Interviewer: The target is a DUF7660 domain-containing protein from Actinomycetes: MDLDSQALNMSSRADLVEFLGGLADSFATHPERWQNANLPDFLNAWAAWLEDMDGYFQNRGESVPTSASWQLIAQMLLAARVYE

The starting antibody Fv is: VH: QVQLLESGGKLVKPGGSLRLSCAASGFTFSVHAMIWIRQAPGKGLEWISYINYNGAKIIYADSLMGRFTISRDNAKNSLYLQMNSLRTEDTAVYYCARKGPKRAPDKPMEIGIVHWGQGTLVTVSS VL: DIVMTQSPLSLPVTPGEPASISCRSSQSLVDSDGLNFLEWYLQKPGQSPQLLIYLASNRFSGVPDRFSGSGSGTDFTLKISRVEAEDAGVYYCMQSLEFPYTFGGGTKVEIK

Backbone model:
């Protein structure tokens, strides 16, 4: 189960619940892949990514979201692991 | 809408000290890394210092030889540069700038120096 | 320190014609994920620098399509497909792979 593929195909609250379970398992099994491995750094990265996120969507040729969605929540959580 | 406004540049004699300030607005200062960059008159750009969002990581250019100190006050949305033992080669316009993220491995983002102040001139001359 | 070398130092260009600026680094700018940490900046007369290109080839928000970046490893190019009057200024490349961040010497683009 690829977390990036789950986020890409996300469409429901139930999808996000499953995704969060997988995200937690990812930290438990591969913490070395998380650049932001403590809560303050993770929350900071989350906030900084949200302020900058227009570039992410524009670089992919996608519309910038104007409101929250289950998919956007998954995307921001993936980014917060590594955004510095 | 984003503004970075440097202040404190002036004429000082060699060996003197000077403190530069940078007032930030229009973005969430406390979650972003900041840098100082300088440009000697008629010359190119030189990065001189970096500070991360909470001040836990600070890096200086070796050319400063320990004479400068970067700091931030997130409650005041302000970045500072304390300059000591000034030399004529420190004469430059000093830019306050917001550093975008260092690249995230799987998420290309707008990386780089995304916002620049107007600069403040420091002249070191006898 | 990574030394960045730009050429040419000065580039007079007729409006509507293409322009090309070269940047060479003393060592590879590729990180462990295969991305090139090379940025391009423009400093227009009397202004602060502004970001044009990051990660060698990605345009910063609001930068016109006539600007394109290419290259990898140690050799990079900024191209302007049809130069306009507002493109005049000094162009700098910069590496952000490792500290200290280092800039090229600049290329002055003049519009004739």
């Amino acid at each position: 189960m690829d977390l990036d593929s789950q986020a890409l195909n996300m469409s429901s609250r139930a999808d996000l619940v499953e995704f969060l379970g997988g995200l937690a398992d990812s930290f438990a099994t591969h913490p070395e892949r998380w650049q932001n491995a403590n809560l303050p750094d993770f929350l900071n990265a989350w906030a900084a990514w949200l302020e900058d996120m227009d570039g992410y969507f524009q670089n992919r040729g996608e519309s910038v979201p104007t409101s929250a969605s289950w998919q956007l929540i998954a995307q921001m959580l993936l980014a917060a692991r590594v955004y510095e | 809408q984003v503004q970075l406004l440097e202040s404190g540049g002036k004429l000082v004699k060699p060996g003197g000290s000077l403190r530069l300030s940078c007032a930030a607005s229009g973005f969430t200062f406390s979650v972003h890394a900041m840098i100082w960059i300088r440009q000697a008159p008629g010359k190119g750009l030189e990065w001189i210092s970096y500070i991360n969002y909470n001040g836990a990581k600070i890096i200086y250019a070796d050319s400063l030889m320990g004479r400068f100190t970067i700091s931030r006050d997130n409650a005041k949305n302000s970045l500072y540069l304390q300059m000591n033992s000034l030399r004529t080669e420190d004469t430059a316009v000093y830019y306050c700038a917001r550093k975008g993220p260092k690249r995230a491995p799987d998420k290309p983002m707008e990386i780089g120096i995304v916002h620049w102040g107007q600069g403040t001139l420091v002249t070191v001359s006898s | 320190d990574i030394v960045m070398t730009q050429s040419p130092l000065s580039l007079p260009v007729t409006p509507g014609e293409p322009a090309s600026i070269s940047c060479r680094s003393s060592q590879s700018l590729v990180d462990s994920d295969g991305l090139n940490f090379l940025e391009w900046y423009l400093q227009k007369p009397g202004q602060s620098p502004q970001l044009l290109i990051y990660l060698a080839s990605n345009r910063f928000s609001g930068v016109p399509d006539r600007f394109s970046g290419s290259g990898s490893g140690t050799d990079f190019t900024l191209k302007i497909s049809r130069v306009e009057a507002e493109d005049a200024g000094v162009y700098y490349c910069m590496q952000s792979l490792e500290f200290p961040y280092t800039f090229g010497g600049g290329t002055k683009v003049e519009i004739k």

Every structure and change in binding discussed here comes from computation rather than measurement.

The first design is H:H32R in CDR-H1, numbering each chain sequentially, with H: for heavy, L: for light and no prefix for the target. What happens?

Designer: Predicted affinity rises, making this the incumbent. The histidine rests against A48 and hydrogen-bonds to E51. Arginine stays against A48 and forms salt bridges with E51 and D52, while H:R98 gives up its bridge to D52. A longer, positively charged side chain seems well matched to this acidic stretch of helix.

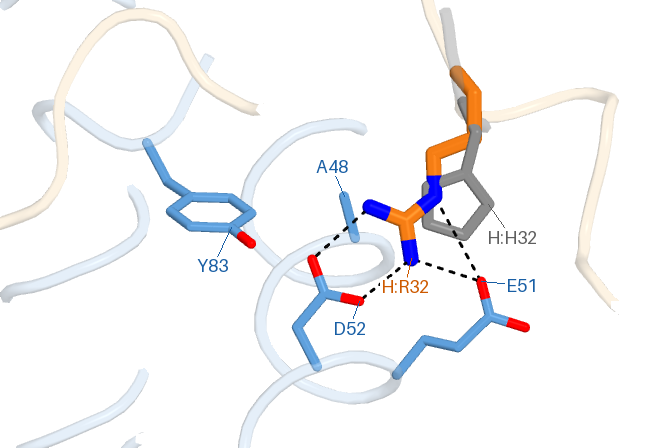
H:H32R beside A48, E51 and D52, with the old side chain gray, the new one orange and target residues blue. Each close-up shows one of several predicted models, with close polar atoms joined by dashes; a bond that most other predictions lack is treated as absent in the text.

Interviewer: What about adding H:A33P in CDR-H1, with H:P105I and H:K107G in CDR-H3?

Designer: They raise predicted affinity, and all are carried forward. H:P33 reaches E84, where alanine has no stable contact. H:I105 lies against A79 and V82 as the proline does, and neither residue at H:107 holds the target. H:D106 trades its salt bridge with R60 for a backbone hydrogen bond. No single mutation can be credited.

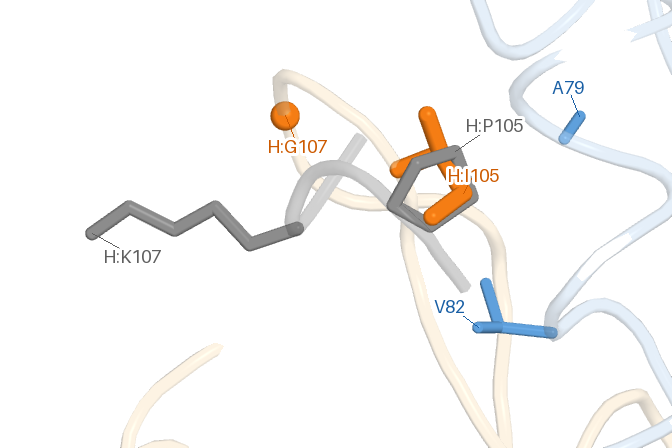
H:P105I and H:K107G, shown with A79 and V82.

Interviewer: Next come H:P108D in CDR-H3, L:F37L in CDR-L1 and L:S96D in CDR-L3.

Designer: Predicted affinity falls. The aspartate keeps proline's backbone hydrogen bond to N59 but adds no contact, and H:D106 switches back to a salt bridge with R60. Neither light-chain position engages the target before or after.

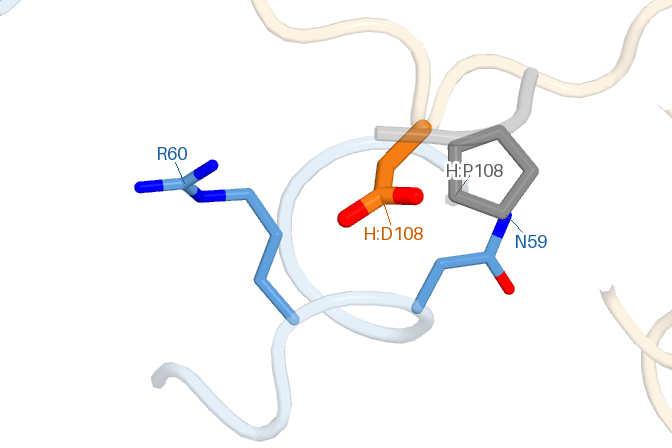
H:P108D with N59 and R60.

Interviewer: And H:P108D alone?

Designer: That also lowers predicted affinity. The bond to N59 survives, but H:D106 loses its backbone bond to R60. In this setting, the loop may give up proline's rigidity without finding a partner for the new charge.

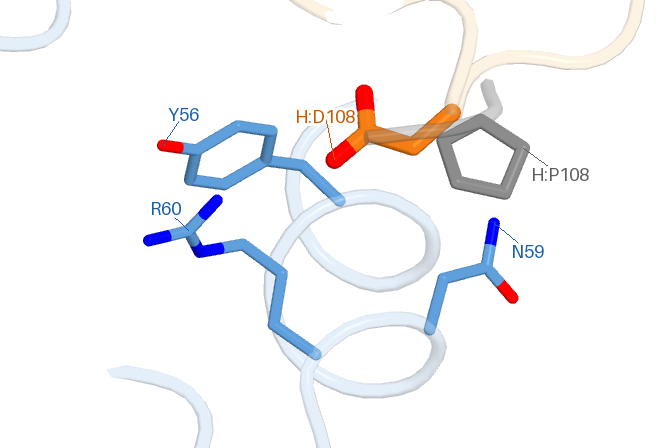
H:P108D with Y56, N59 and R60.

Interviewer: Suppose H:P108D comes with L:F37L and the CDR-H2 mutation H:A56D.

Designer: Predicted affinity again falls below the incumbent's. The same H:D106 backbone bond disappears, and H:D56 puts a negative charge near D41. Repulsion is possible, but H:P108D is already unfavorable by itself, so the other mutations need not be at fault.

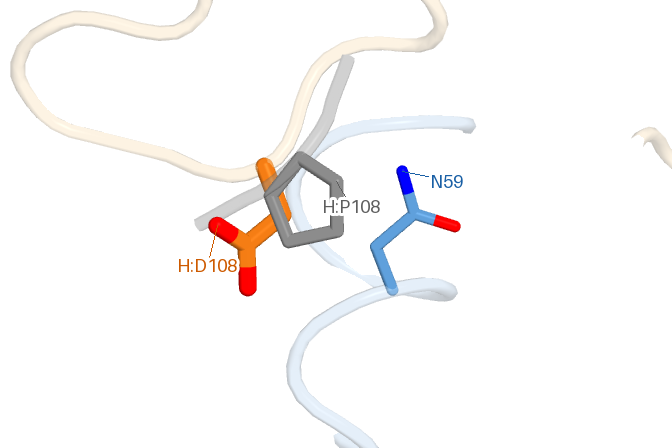
H:P108D beside N59.

Interviewer: How do H:P101Y, H:D106N and H:P108Q fare, all in CDR-H3?

Designer: Together they lower predicted affinity. H:Y101 keeps the contact with Y83, but H:N106 leaves Y56 and R60 for L78. H:Q108 loses the backbone bond to N59 and only grazes Y56 and R60. These losses seem to outweigh removing a negative charge near D4 and gaining a backbone bond between H:V31 and N44.

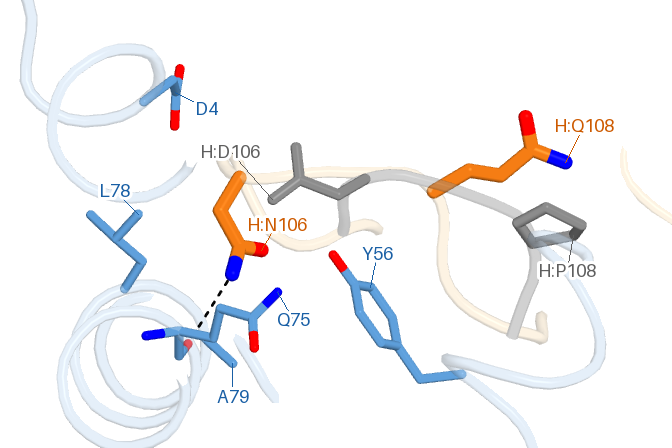
H:D106N and H:P108Q with D4, Y56 and L78, the old binder overlaid on the new pose.

Interviewer: Back in CDR-H1, what do H:T28Y, H:V31S, H:R32H and H:P33Y do?

Designer: Predicted affinity falls sharply. The antibody cannot be placed reliably, so its new contacts are unknown. In the incumbent, these positions supply H:T28's hydrogen bonds to E51, packing against A48 and E84, and the arginine's salt bridges. Replacing them together probably removes an anchor.

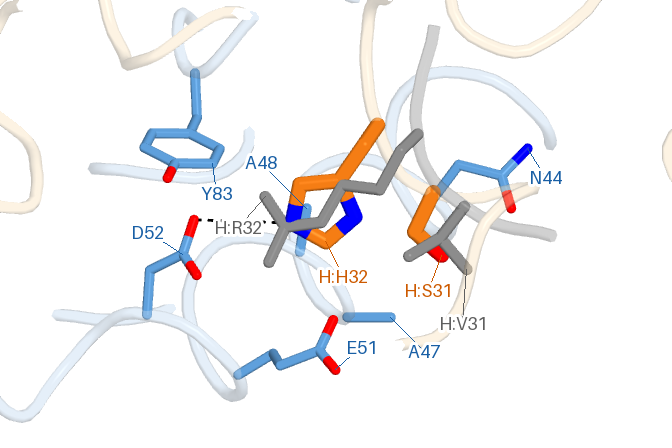
H:R32H and H:V31S with N44, A48, E51 and D52.

Interviewer: What does H:K102R do in CDR-H3?

Designer: It leaves predicted affinity about the same, and the incumbent stays. Lysine and arginine, both long and positive, each lie against E84. H:D106 is no longer close to the like-charged D4, with no evident benefit.

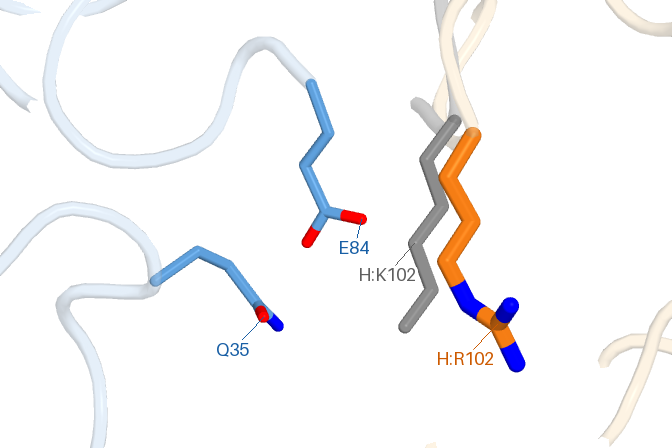
H:K102R with Q35 and E84.

Interviewer: Now take H:P108D, H:E110I and H:I111Y in CDR-H3, along with L:S96D.

Designer: Predicted affinity rises, and this design becomes the incumbent. Where proline offers only a backbone bond to N59, H:D108 now sits against Y56, hydrogen-bonds to N59 and forms a salt bridge with R60. H:Y111 brushes G55 and N59, while H:I110 and L:D96 make no lasting contact.

Elsewhere in the loop, H:R103 pairs its backbone with that of E84, and H:A104 meets Y83. H:D106 moves clear of D4 and swaps its backbone bond to R60 for a salt bridge, while H:I105 lets go of V82. Since H:P108D alone is unfavorable, its companions may reshape the loop so that the aspartate can reach R60, though which of them matters is unresolved.

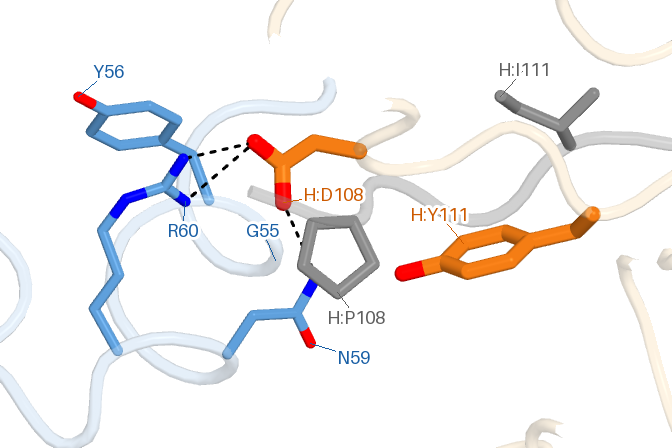
H:P108D and H:I111Y with G55, Y56, N59 and R60.

Interviewer: On that incumbent, what about H:A56D by itself?

Designer: Predicted affinity is essentially unchanged, so the alanine stays. It has no regular target partner, whereas aspartate comes near D41. That pairing of like charges appears to cost little, perhaps because water screens it.

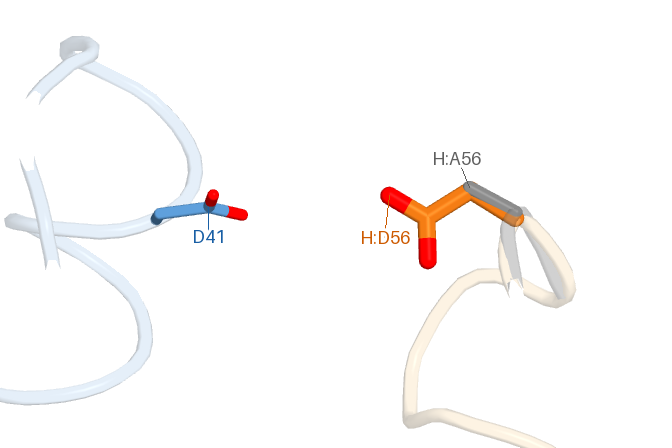
H:A56D near D41.

Interviewer: The next design combines H:P33A, H:D108K and H:Y111I.

Designer: There is a large fall in predicted affinity. H:K108 makes just a backbone bond to N59, losing Y56 and the bridge to R60, whose charge it now shares. H:I111 loses the light touch on G55 and N59, and H:33 is out of steady contact either way. H:R103 and H:A104 also release Q35, E84 and Y83. Charge reversal is a plausible cause, but the reversions could contribute.

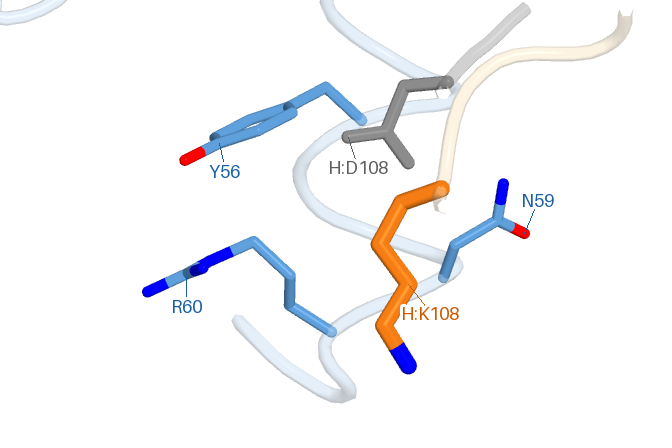
H:D108K with Y56, N59 and R60.

Interviewer: And L:F37L on its own?

Designer: Predicted affinity holds about level, and the mutation is not kept. Neither phenylalanine nor leucine makes a persistent target contact here, which fits the lack of effect.

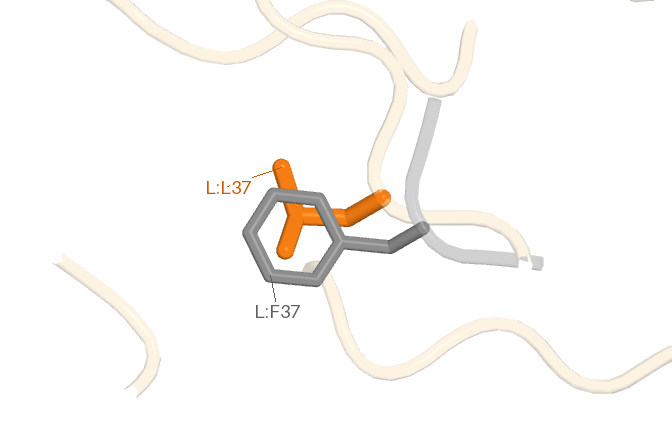
L:F37L, with no target residue near enough to draw.

Interviewer: What follows from H:V31I, H:I105P, H:D108K and H:Y111I?

Designer: Predicted affinity drops steeply. H:I31 keeps A48 and adds A47 and a backbone bond to N44. However, H:P105 touches V82 in place of L78 and A79, H:K108 again loses Y56 and R60, and neighboring loop residues shed contacts with E84, Y83 and G55. Any benefit from the larger side chain at H:31 is hidden in this combination.

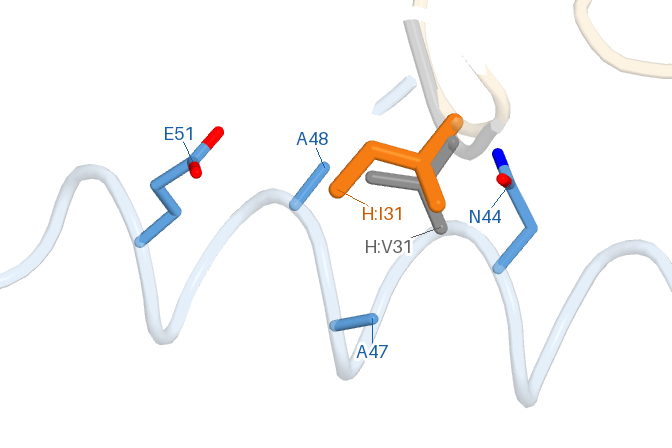
H:V31I with N44, A47, A48 and E51.

Interviewer: How about H:R32K, H:I105E and H:D108S?

Designer: Predicted affinity falls. Lysine preserves the bridges to E51 and D52 but lacks the hydrogen bond that the incumbent's arginine makes to the A48 backbone. H:E105 exchanges L78 for Y56, bringing a charge against nonpolar A79. H:S108 has only a backbone bond to N59, without Y56 or R60. Each could carry part of the cost.

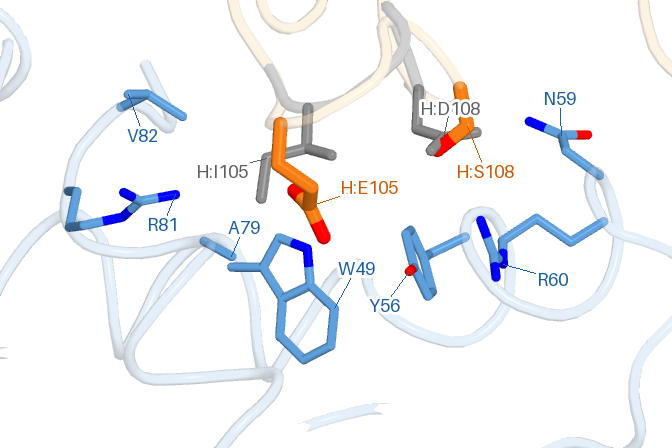
H:I105E and H:D108S with Y56, N59, R60 and A79.

Interviewer: Consider H:Y53F in CDR-H2, with H:P101L and H:R103Y in CDR-H3.

Designer: Predicted affinity falls a long way, and no trustworthy binding arrangement emerges. In the incumbent, H:Y53 hydrogen-bonds to P40 and D41 while lying against D41 and N44, and phenylalanine lacks the hydroxyl for such bonds. But H:P101, against Y83, and H:R103, against Q35 and E84, change too, so the hydroxyl's share is unknown.

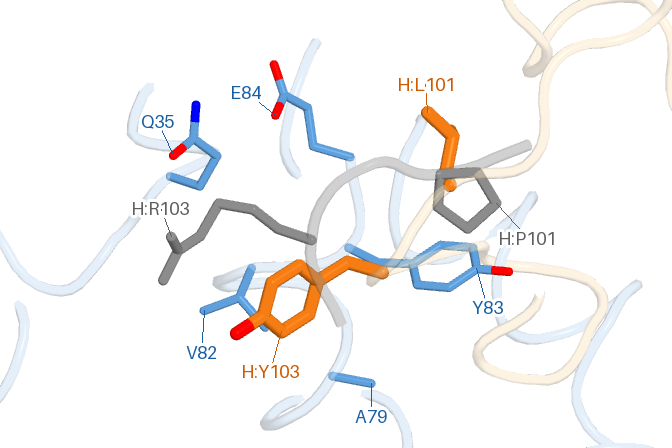
H:R103Y and H:P101L with Q35, Y83 and E84, the variant overlaid on the earlier design's pose.

Interviewer: What of H:Y53V with the CDR-H3 mutations H:R98N, H:P101M and H:M109H?

Designer: Here too predicted affinity falls heavily, with the placement too uncertain to read contacts. The incumbent's H:M109 nestles among W49, D52, G55, Y56 and Y83, a largely aromatic site that probably suits flexible methionine better than polar histidine. Valine also lacks the reach and hydroxyl of H:Y53. H:R98 only skims D52 beforehand, but the effects cannot be separated.

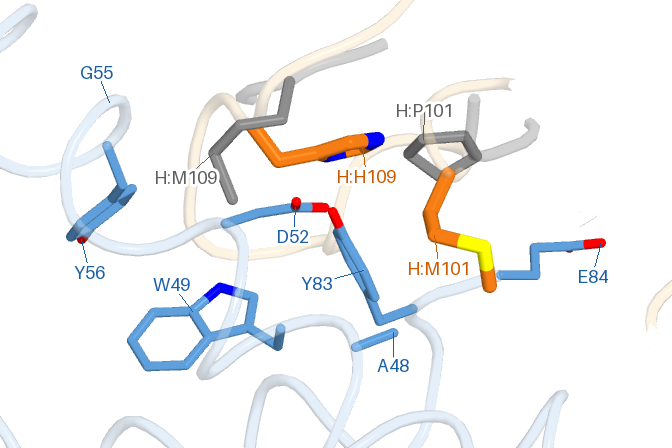
H:M109H and H:P101M with W49, D52, Y56 and Y83.

Interviewer: And H:F27Y in CDR-H1, together with H:R32K and H:R103E?

Designer: Predicted affinity ends up far lower. Either ring at H:27 only grazes E51, and H:K32 again keeps the salt bridges without the bond to A48. H:E103 abandons Q35 and the E84 backbone for V82, possibly repelled by the acidic E84. H:Y53 loses its bond to the D41 backbone, and H:D108 its bond to N59. New contacts from H:P33 to E84 and H:R98 to D52 evidently do not compensate.

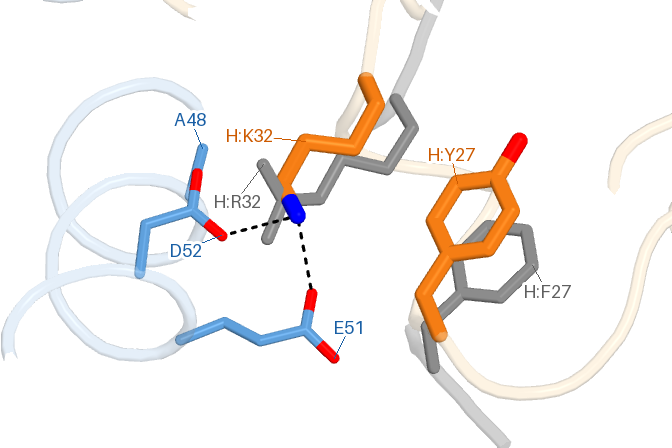
H:R32K and H:F27Y with A48, E51 and D52.

Interviewer: What happens with just H:R103I?

Designer: That single mutation sends predicted affinity down sharply. Isoleucine holds neither Q35 nor the E84 backbone. Further along, H:I105 loses L78 and H:D108 loses its bonds to N59 and R60, although H:R98 regains its bridge to D52. This suggests that the arginine helps position much of CDR-H3.

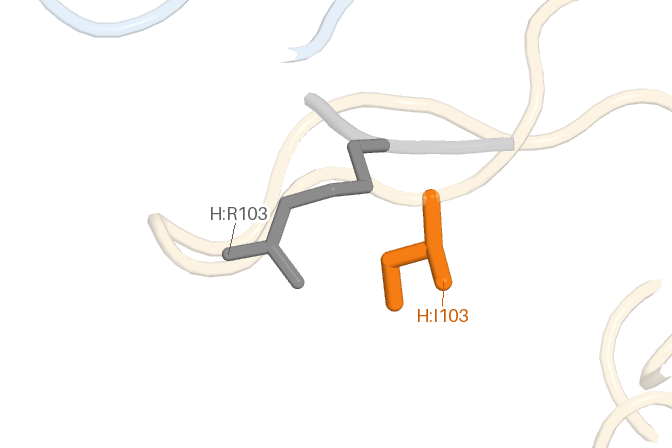
H:R103I with the old binder overlaid on the new pose and no target residue near enough to draw.

Interviewer: Which design comes out best overall?

Designer: The incumbent carrying H:H32R, H:A33P, H:P105I, H:K107G, H:P108D, H:E110I, H:I111Y and L:S96D. Its predicted affinity is far above that of the start, and its interface is modelled with confidence.

Its sequence is: VH: QVQLLESGGKLVKPGGSLRLSCAASGFTFSVRPMIWIRQAPGKGLEWISYINYNGAKIIYADSLMGRFTISRDNAKNSLYLQMNSLRTEDTAVYYCARKGPKRAIDGDMIYGIVHWGQGTLVTVSS VL: DIVMTQSPLSLPVTPGEPASISCRSSQSLVDSDGLNFLEWYLQKPGQSPQLLIYLASNRFSGVPDRFSGSGSGTDFTLKISRVEAEDAGVYYCMQDLEFPYTFGGGTKVEIK

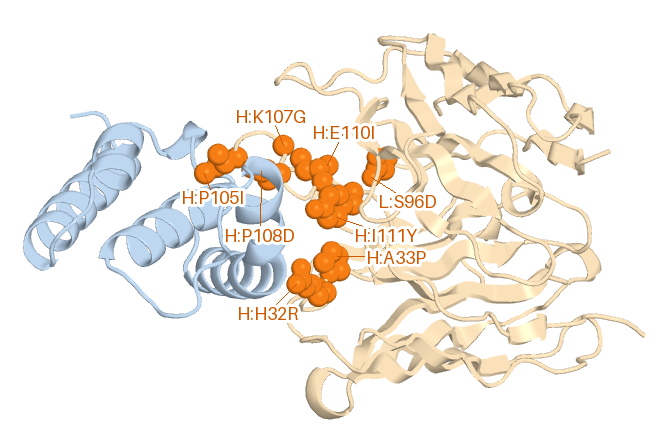
The whole final complex, with the target pale blue, the binder pale orange and side chains that differ from the start as orange spheres.

Interviewer: So what does this target want from a binder?

Designer: The predictions favor arginine at H:32, facing E51 and D52, and at H:103, beside Q35 and E84. Single mutations support both. On less direct evidence, they favor hydrogen-bonding H:T28 at E51 and H:Y53 at P40 and D41, along with nonpolar side chains: H:V31 on A48, H:P101 and H:A104 on Y83, H:I105 on L78 and A79, and H:M109 among W49, Y56 and Y83.

Aspartates at H:106 and H:108 complement R60, but H:D108 appears in an improved design only alongside H:I110, H:Y111 and L:D96, so residues that hardly touch the target may still matter. The predictions argue against installing that aspartate alone, swapping it for lysine while removing H:Y111, replacing H:R103, or changing several anchoring residues at once.